User: The target is an AlpA family phage regulatory protein from Pseudomonadota: MQTAPQSSEQSNSPPIPIKALRIKDVLEKTGLSRTHTYRLIERGDHPKPIQLSERVFLWDEADIDEWLIAKFKEAR

The starting binder is a nanobody: QVQLQESGGGLVQAGGSLRLSCAASAAIEDFFAMGWYRQAPGKERAAAAAAFFVGYTSAADSVKGRFTISRDNAKNTVYLQMNSLKPEDTAVYYCAAADDDDEEWDYWGQGTQVTVSS

The two are predicted to dock like this:
């Protein structure tokens, strides 16, 4: 495995762990109702899940965290 | 406690179309999923199509391009539009709904017969 020609920490750092969330985990983290979350996703105002299989939908926790940070910044 | 009632089944010639309806006794926008299953004589119940939250859908390979699932939240109703019907589509069609993404269908309808004659 070859080292990339970079001087940033990302060239030699382990990858940032990905934590996948199910809808229940997303609702718990954001504090929003299921219906409100669905409407925001439909409008493009909330991170979209991937569809891993027919019935399994996952979010990257980092996308949810970034979205929340932006929302709190907007309210200031 | 949620009740599902199918309607719209019947006899149709091959190549024809039918639209099935599934009326729910509760608001369907709160379900994670609603779907249609079918059971032909002597066979196991199999998935036909499903609609998930936020507009995602799925369909079995045998019906892709012919069956379309849709929702009408104002009427608490899910539809299955069946086009280009084949005798192999003859079955009892069941509506189902799921409260959340735990891979279980929590509510089932009683079924409606679809018969496709050659």
């Amino acid at each position: 495995m070859q080292t990339a020609p970079q001087s940033s920490e990302q060239s030699n750092s382990p990858p940032i762990p990905i934590k996948a969330l199910r809808i229940k985990d997303v609702l718990e983290k954001t504090g929003l109702s299921r219906t409100h979350t669905y409407r925001l996703i439909e409008r493009g105002d909330h991170p979209k899940p991937i569809q891993l299989s027919e019935r399994v939908f996952l979010w990257d926790e980092a996308d949810i965290d970034e979205w929340l940070i932006a929302k709190f910044k907007e309210a200031r | 406690q949620v009740q599902l009632q199918e309607s719209g089944g019947g006899l149709v010639q091959a190549g024809g179309s039918l639209r099935l309806s599934c009326a729910a006794s509760a608001a369907i926008e709160d379900f994670f999923a609603m779907g249609w299953y079918r059971q032909a004589p002597g066979k196991e119940r199999a998935a036909a199509a499903a609609a998930f939250f936020v507009g995602y859908t799925s369909a079995a390979d045998s019906v892709k391009g012919r069956f379309t699932i849709s929702r009408d939240n104002a009427k608490n109703t899910v539809y299955l539009q069946m086009n280009s019907l084949k005798p192999e589509d003859t079955a009892v069609y069941y509506c189902a709904a799921a409260d959340d993404d735990d891979e279980e269908w929590d509510y089932w309808g009683q079924g409606t017969q679809v018969t496709v004659s050659s």

How does it sit?

Expert: With each chain numbered sequentially, binder Phe32 in CDR1 and Phe52, Phe53 and Tyr56 in CDR2 gather around the target's strand residue Phe57. Binder Asp30 hydrogen-bonds to the target's helical Thr35, while CDR3 reaches target Arg22, Arg34 and Arg55. All structures and binding outcomes here are computed, not measured.

User: What does the binder mutation p.Glu103Lys do?

Expert: It ranks higher and becomes the running best. In CDR3, glutamate only grazes target Arg55 and Val56, whereas lysine makes a backbone hydrogen bond to Arg55. Removing a negative charge from this acidic loop may help, though contacts also shift elsewhere, with binder Glu29 gaining a salt bridge to target Arg39.

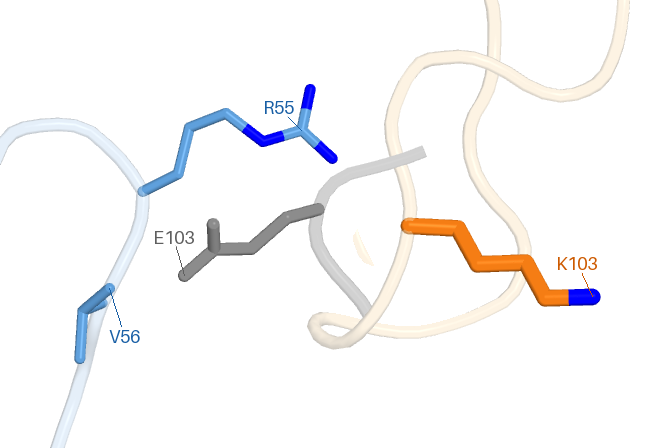
Here p.Glu103Lys shows the old side chain in gray, the new in orange, and target Arg55 and Val56 in blue. Each close-up shows one of several predicted models, with close polar atoms joined by dashes; a bond that most other predictions lack is treated as absent in the text.

User: And p.Phe52His?

Expert: This step ranks lower and is dropped. Phenylalanine rests against target Glu54, Arg55 and Phe57. The smaller, more polar histidine may cover them poorly, but there is no reliable pose to check.

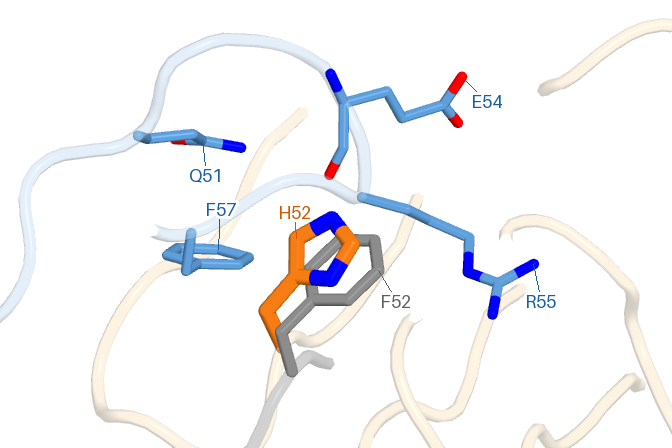
The mutation p.Phe52His appears with target Glu54, Arg55 and Phe57.

User: What about p.Glu104Asp?

Expert: The ranking is about the same, so Glu104 stays. Either acid only brushes target Arg55, so length seems unimportant here.

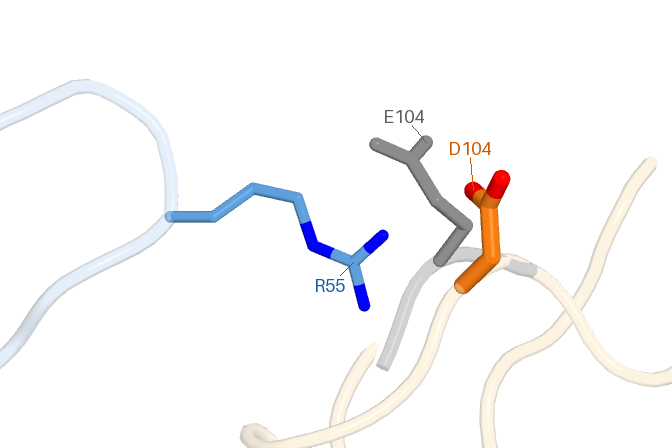
Target Arg55 is drawn beside p.Glu104Asp.

User: How does p.Asp30Asn fare?

Expert: It is computed to be neutral and is not kept. Both residues hydrogen-bond to target Thr35, suggesting that this contact needs no charge.

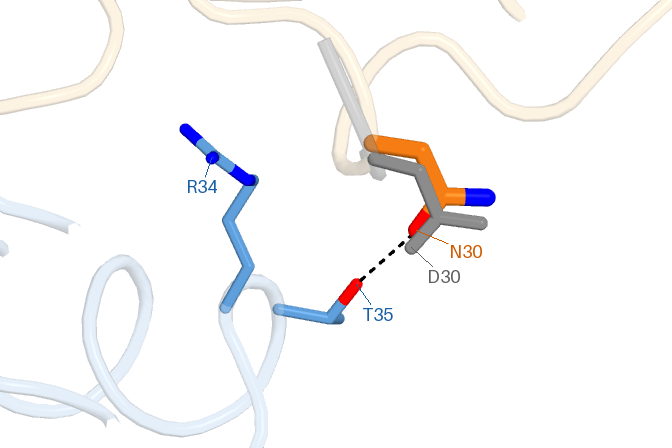
This view shows p.Asp30Asn with target Arg34 and Thr35.

User: And p.Phe32Leu with p.Asp101Thr?

Expert: The pair is predicted to diminish binding greatly and is discarded. Binder Phe32 lies against target Arg55 and Phe57, and binder Asp101 forms a salt bridge with target Arg22. Losing the ring or the charge could be responsible, but the new pose is uncertain and neither mutation is isolated.

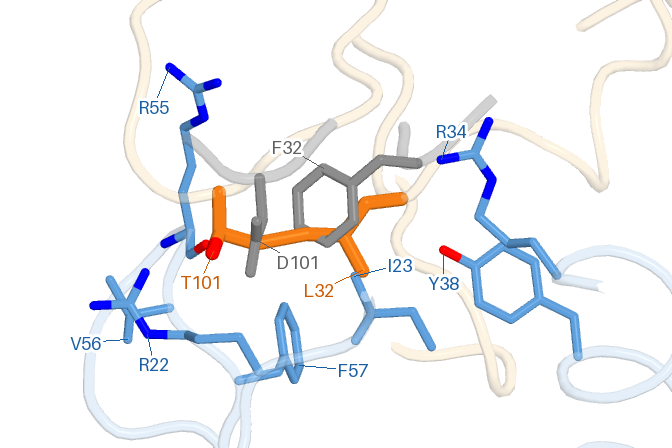
Both p.Phe32Leu and p.Asp101Thr appear with target residues including Arg22, Arg55 and Phe57.

User: What happens with p.Phe31Ile?

Expert: It is computed to be unfavorable, so Phe31 remains in CDR1. Both side chains scarcely reach target Tyr38. Binder Phe53 replaces Val54 against target Pro49 and Phe57, but the contacts offer no clear explanation.

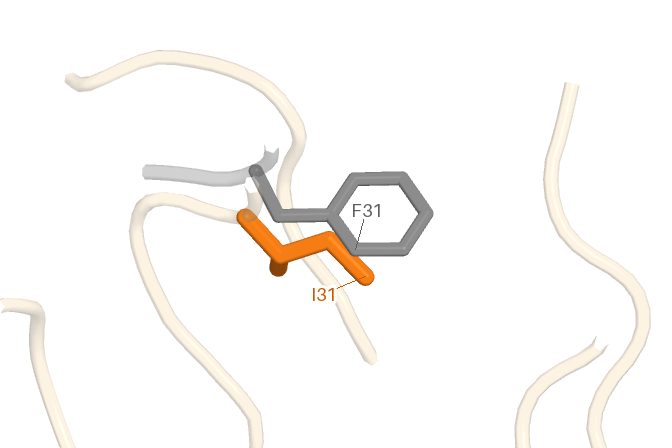
The mutation p.Phe31Ile is shown with no target residue close enough to draw.

User: What about p.Phe32Tyr with p.Asp102Thr?

Expert: Together they rank lower and are set aside, with no dependable pose. Binder Asp102 hardly meets target Arg22, while Phe32 sits against target Arg55 and Phe57. An added hydroxyl might fit badly there, though the CDR3 mutation could also contribute.

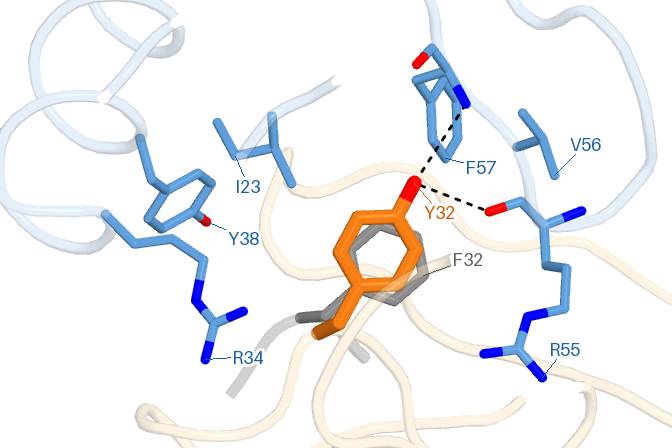
Target residues including Arg55 and Phe57 accompany p.Phe32Tyr.

User: And p.Tyr56Ile?

Expert: It is predicted to diminish binding, so Tyr56 stays. Tyrosine lies across target Lys48, Pro49, Gln51 and Phe57 and hydrogen-bonds to the Pro49 backbone. Isoleucine cannot be placed reliably, but lacking both ring and hydroxyl is a plausible handicap.

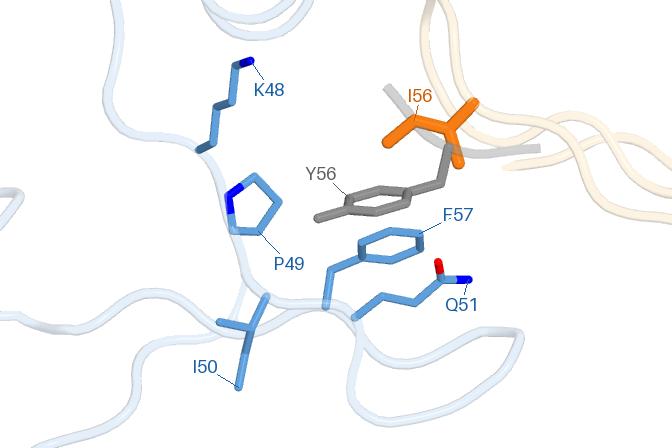
Here p.Tyr56Ile appears with target Lys48, Pro49, Gln51 and Phe57.

User: What does p.Trp105Met do?

Expert: This step ranks higher and joins the running best. Either CDR3 residue only skims target Arg55. The shifts elsewhere match those seen with the unfavorable p.Phe31Ile, so contacts do not explain the gain.

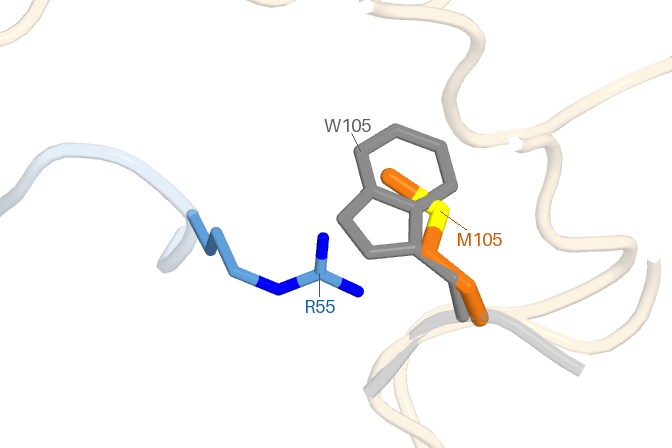
The mutation p.Trp105Met is drawn with target Arg55.

User: How about p.Asp30Phe with p.Phe53Leu?

Expert: They rank far lower and are dropped. Phenylalanine's side chain cannot hydrogen-bond to target Thr35 as aspartate's does, and leucine replaces a ring touching target Tyr38, Pro49, Phe57 and Trp59. Either could matter, and the new pose is too uncertain to say more.

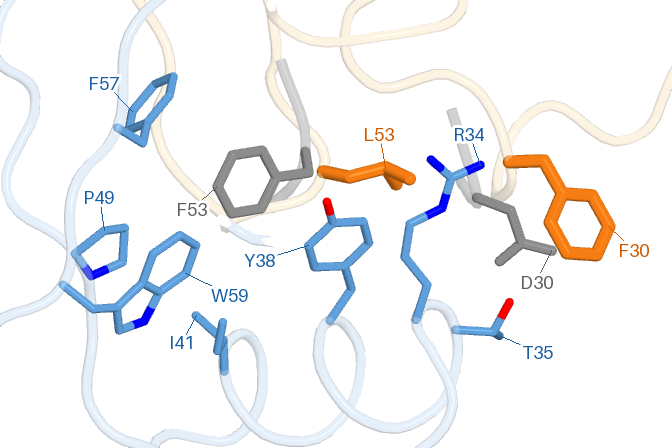
Both p.Asp30Phe and p.Phe53Leu are shown with target residues including Thr35, Tyr38 and Trp59.

User: And p.Phe52Tyr with p.Phe53Gly?

Expert: This pair is predicted to boost binding, and both carry forward. Binder Tyr52 keeps the packing against target Glu54, Arg55 and Phe57 and adds a hydrogen bond to the Glu54 backbone. Binder Gly53 gives up the ring's contacts, merely grazing target Tyr38, while its neighbor Val54 takes over target Pro49, Phe57 and Trp59. Glycine may make room for valine, but neither mutation can be credited alone.

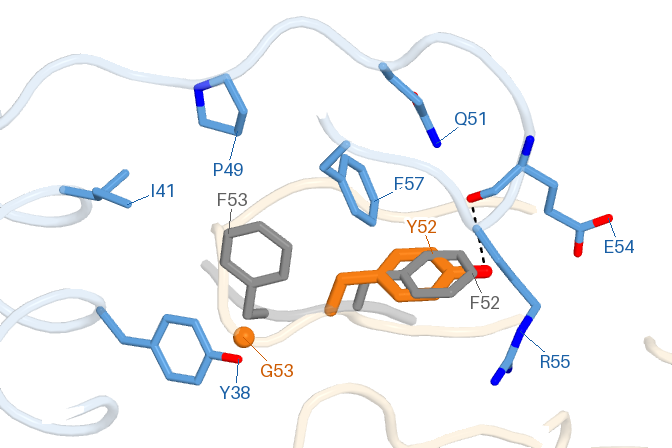
Target residues including Tyr38, Glu54 and Phe57 accompany p.Phe52Tyr and p.Phe53Gly.

User: What about p.Tyr56Ser with p.Lys103Glu?

Expert: The combination is computed to be unfavorable and is not kept. Serine loses tyrosine's broad packing and its hydrogen bond to target Pro49. Binder Glu103 retains the backbone bond to target Arg55, but binder Glu104 loses its own. Given the earlier steps at these positions, both mutations may contribute.

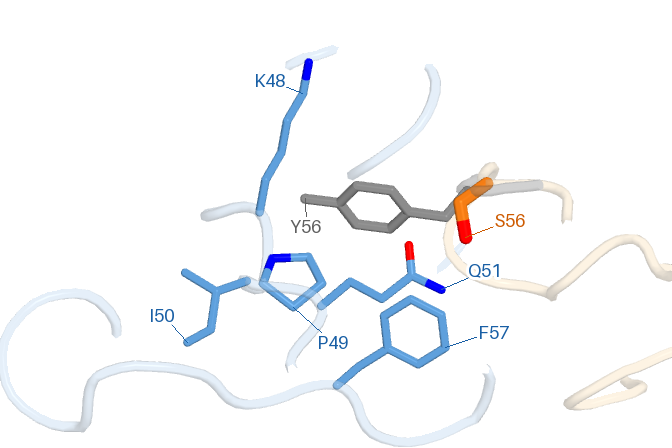
This view shows p.Tyr56Ser with target Pro49, Gln51 and Phe57.

User: How does p.Asp30Ser fare?

Expert: It is computed to be favorable and enters the running best. A hydrogen bond to target Thr35 gives way to a backbone bond to target Arg34, and binder Glu104 settles against target Arg55. Since asparagine makes little difference, serine's small size may matter more than the lost charge.

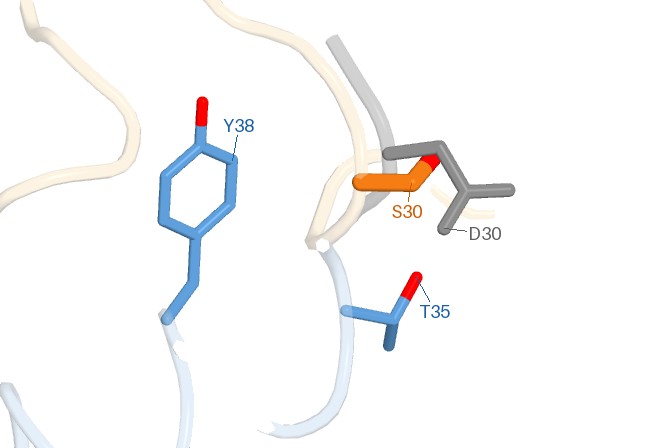
Here p.Asp30Ser appears with target Thr35 and Tyr38.

User: And p.Gly53Arg?

Expert: It ranks far lower, so glycine stays. Arginine adds packing against target Tyr38 and a salt bridge to target Glu42, but binder Val54 loses target Ile41, and binder Glu104 loses target Arg55. The long side chain may unsettle the wider interface, outweighing its new contacts.

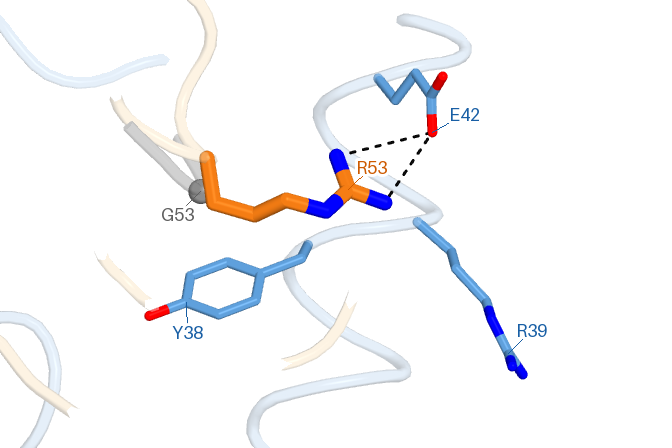
Target Tyr38, Arg39 and Glu42 are drawn around p.Gly53Arg.

User: What does p.Glu29Asp do?

Expert: Predicted binding is essentially unchanged, and Glu29 remains. The shorter CDR1 acid loses packing against target Thr35 but keeps the salt bridge to the target's helical Arg39, suggesting that charge matters more than reach.

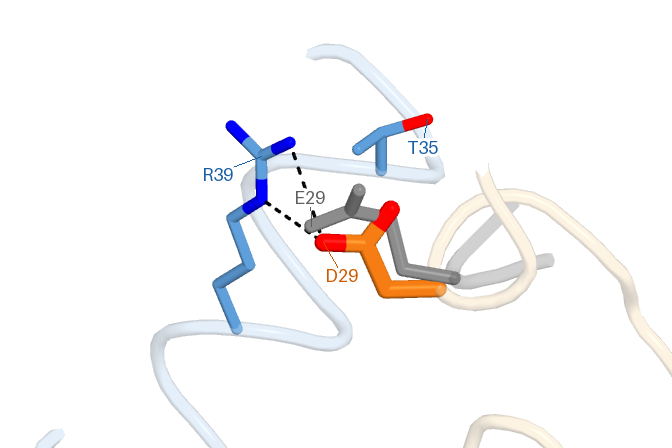
The mutation p.Glu29Asp appears with target Thr35 and Arg39.

User: And p.Ser58His?

Expert: It ranks about level and is not adopted. In CDR2, histidine still lies against target Glu54 but lacks serine's hydrogen bond to it, so that bond seems dispensable.

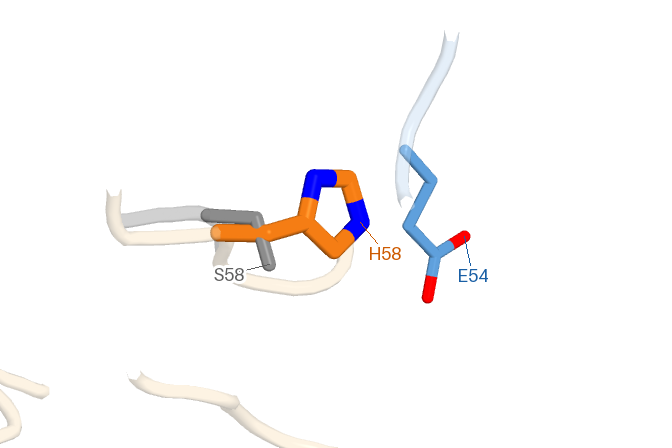
Target Glu54 is shown beside p.Ser58His.

User: Which design is best overall?

Expert: It carries p.Asp30Ser, p.Phe52Tyr, p.Phe53Gly, p.Glu103Lys and p.Trp105Met: QVQLQESGGGLVQAGGSLRLSCAASAAIESFFAMGWYRQAPGKERAAAAAAYGVGYTSAADSVKGRFTISRDNAKNTVYLQMNSLKPEDTAVYYCAAADDDDKEMDYWGQGTQVTVSS

It ranks far higher than the start, with moderate confidence in its predicted interface.

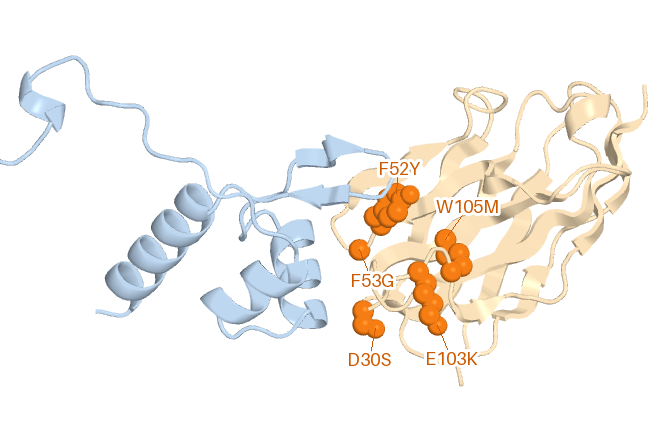
The whole complex shows the target in pale blue, the binder in pale orange, and side chains that differ from the start as orange spheres.

User: What does this target want from a binder?

Expert: The predictions favor an aromatic cluster around target Phe57: binder Phe32, plus Tyr52 and Tyr56, which also hydrogen-bond to the backbone of target loops. Alongside Tyr52, they favor Gly53, with Val54 covering the hydrophobic patch that includes target Ile41, Pro49 and Trp59. Around that core, they favor a small Ser30, along with Lys103 and Met105, while acids at binder positions 29 and 101 pair with target Arg39 and Arg22.

In the binder, they disfavor isoleucine at 31 or 56, histidine at 52 and especially arginine at 53. Replacing Phe32 or Asp101, or putting a bulky ring at 30, also looks risky, though that evidence comes only from paired mutations.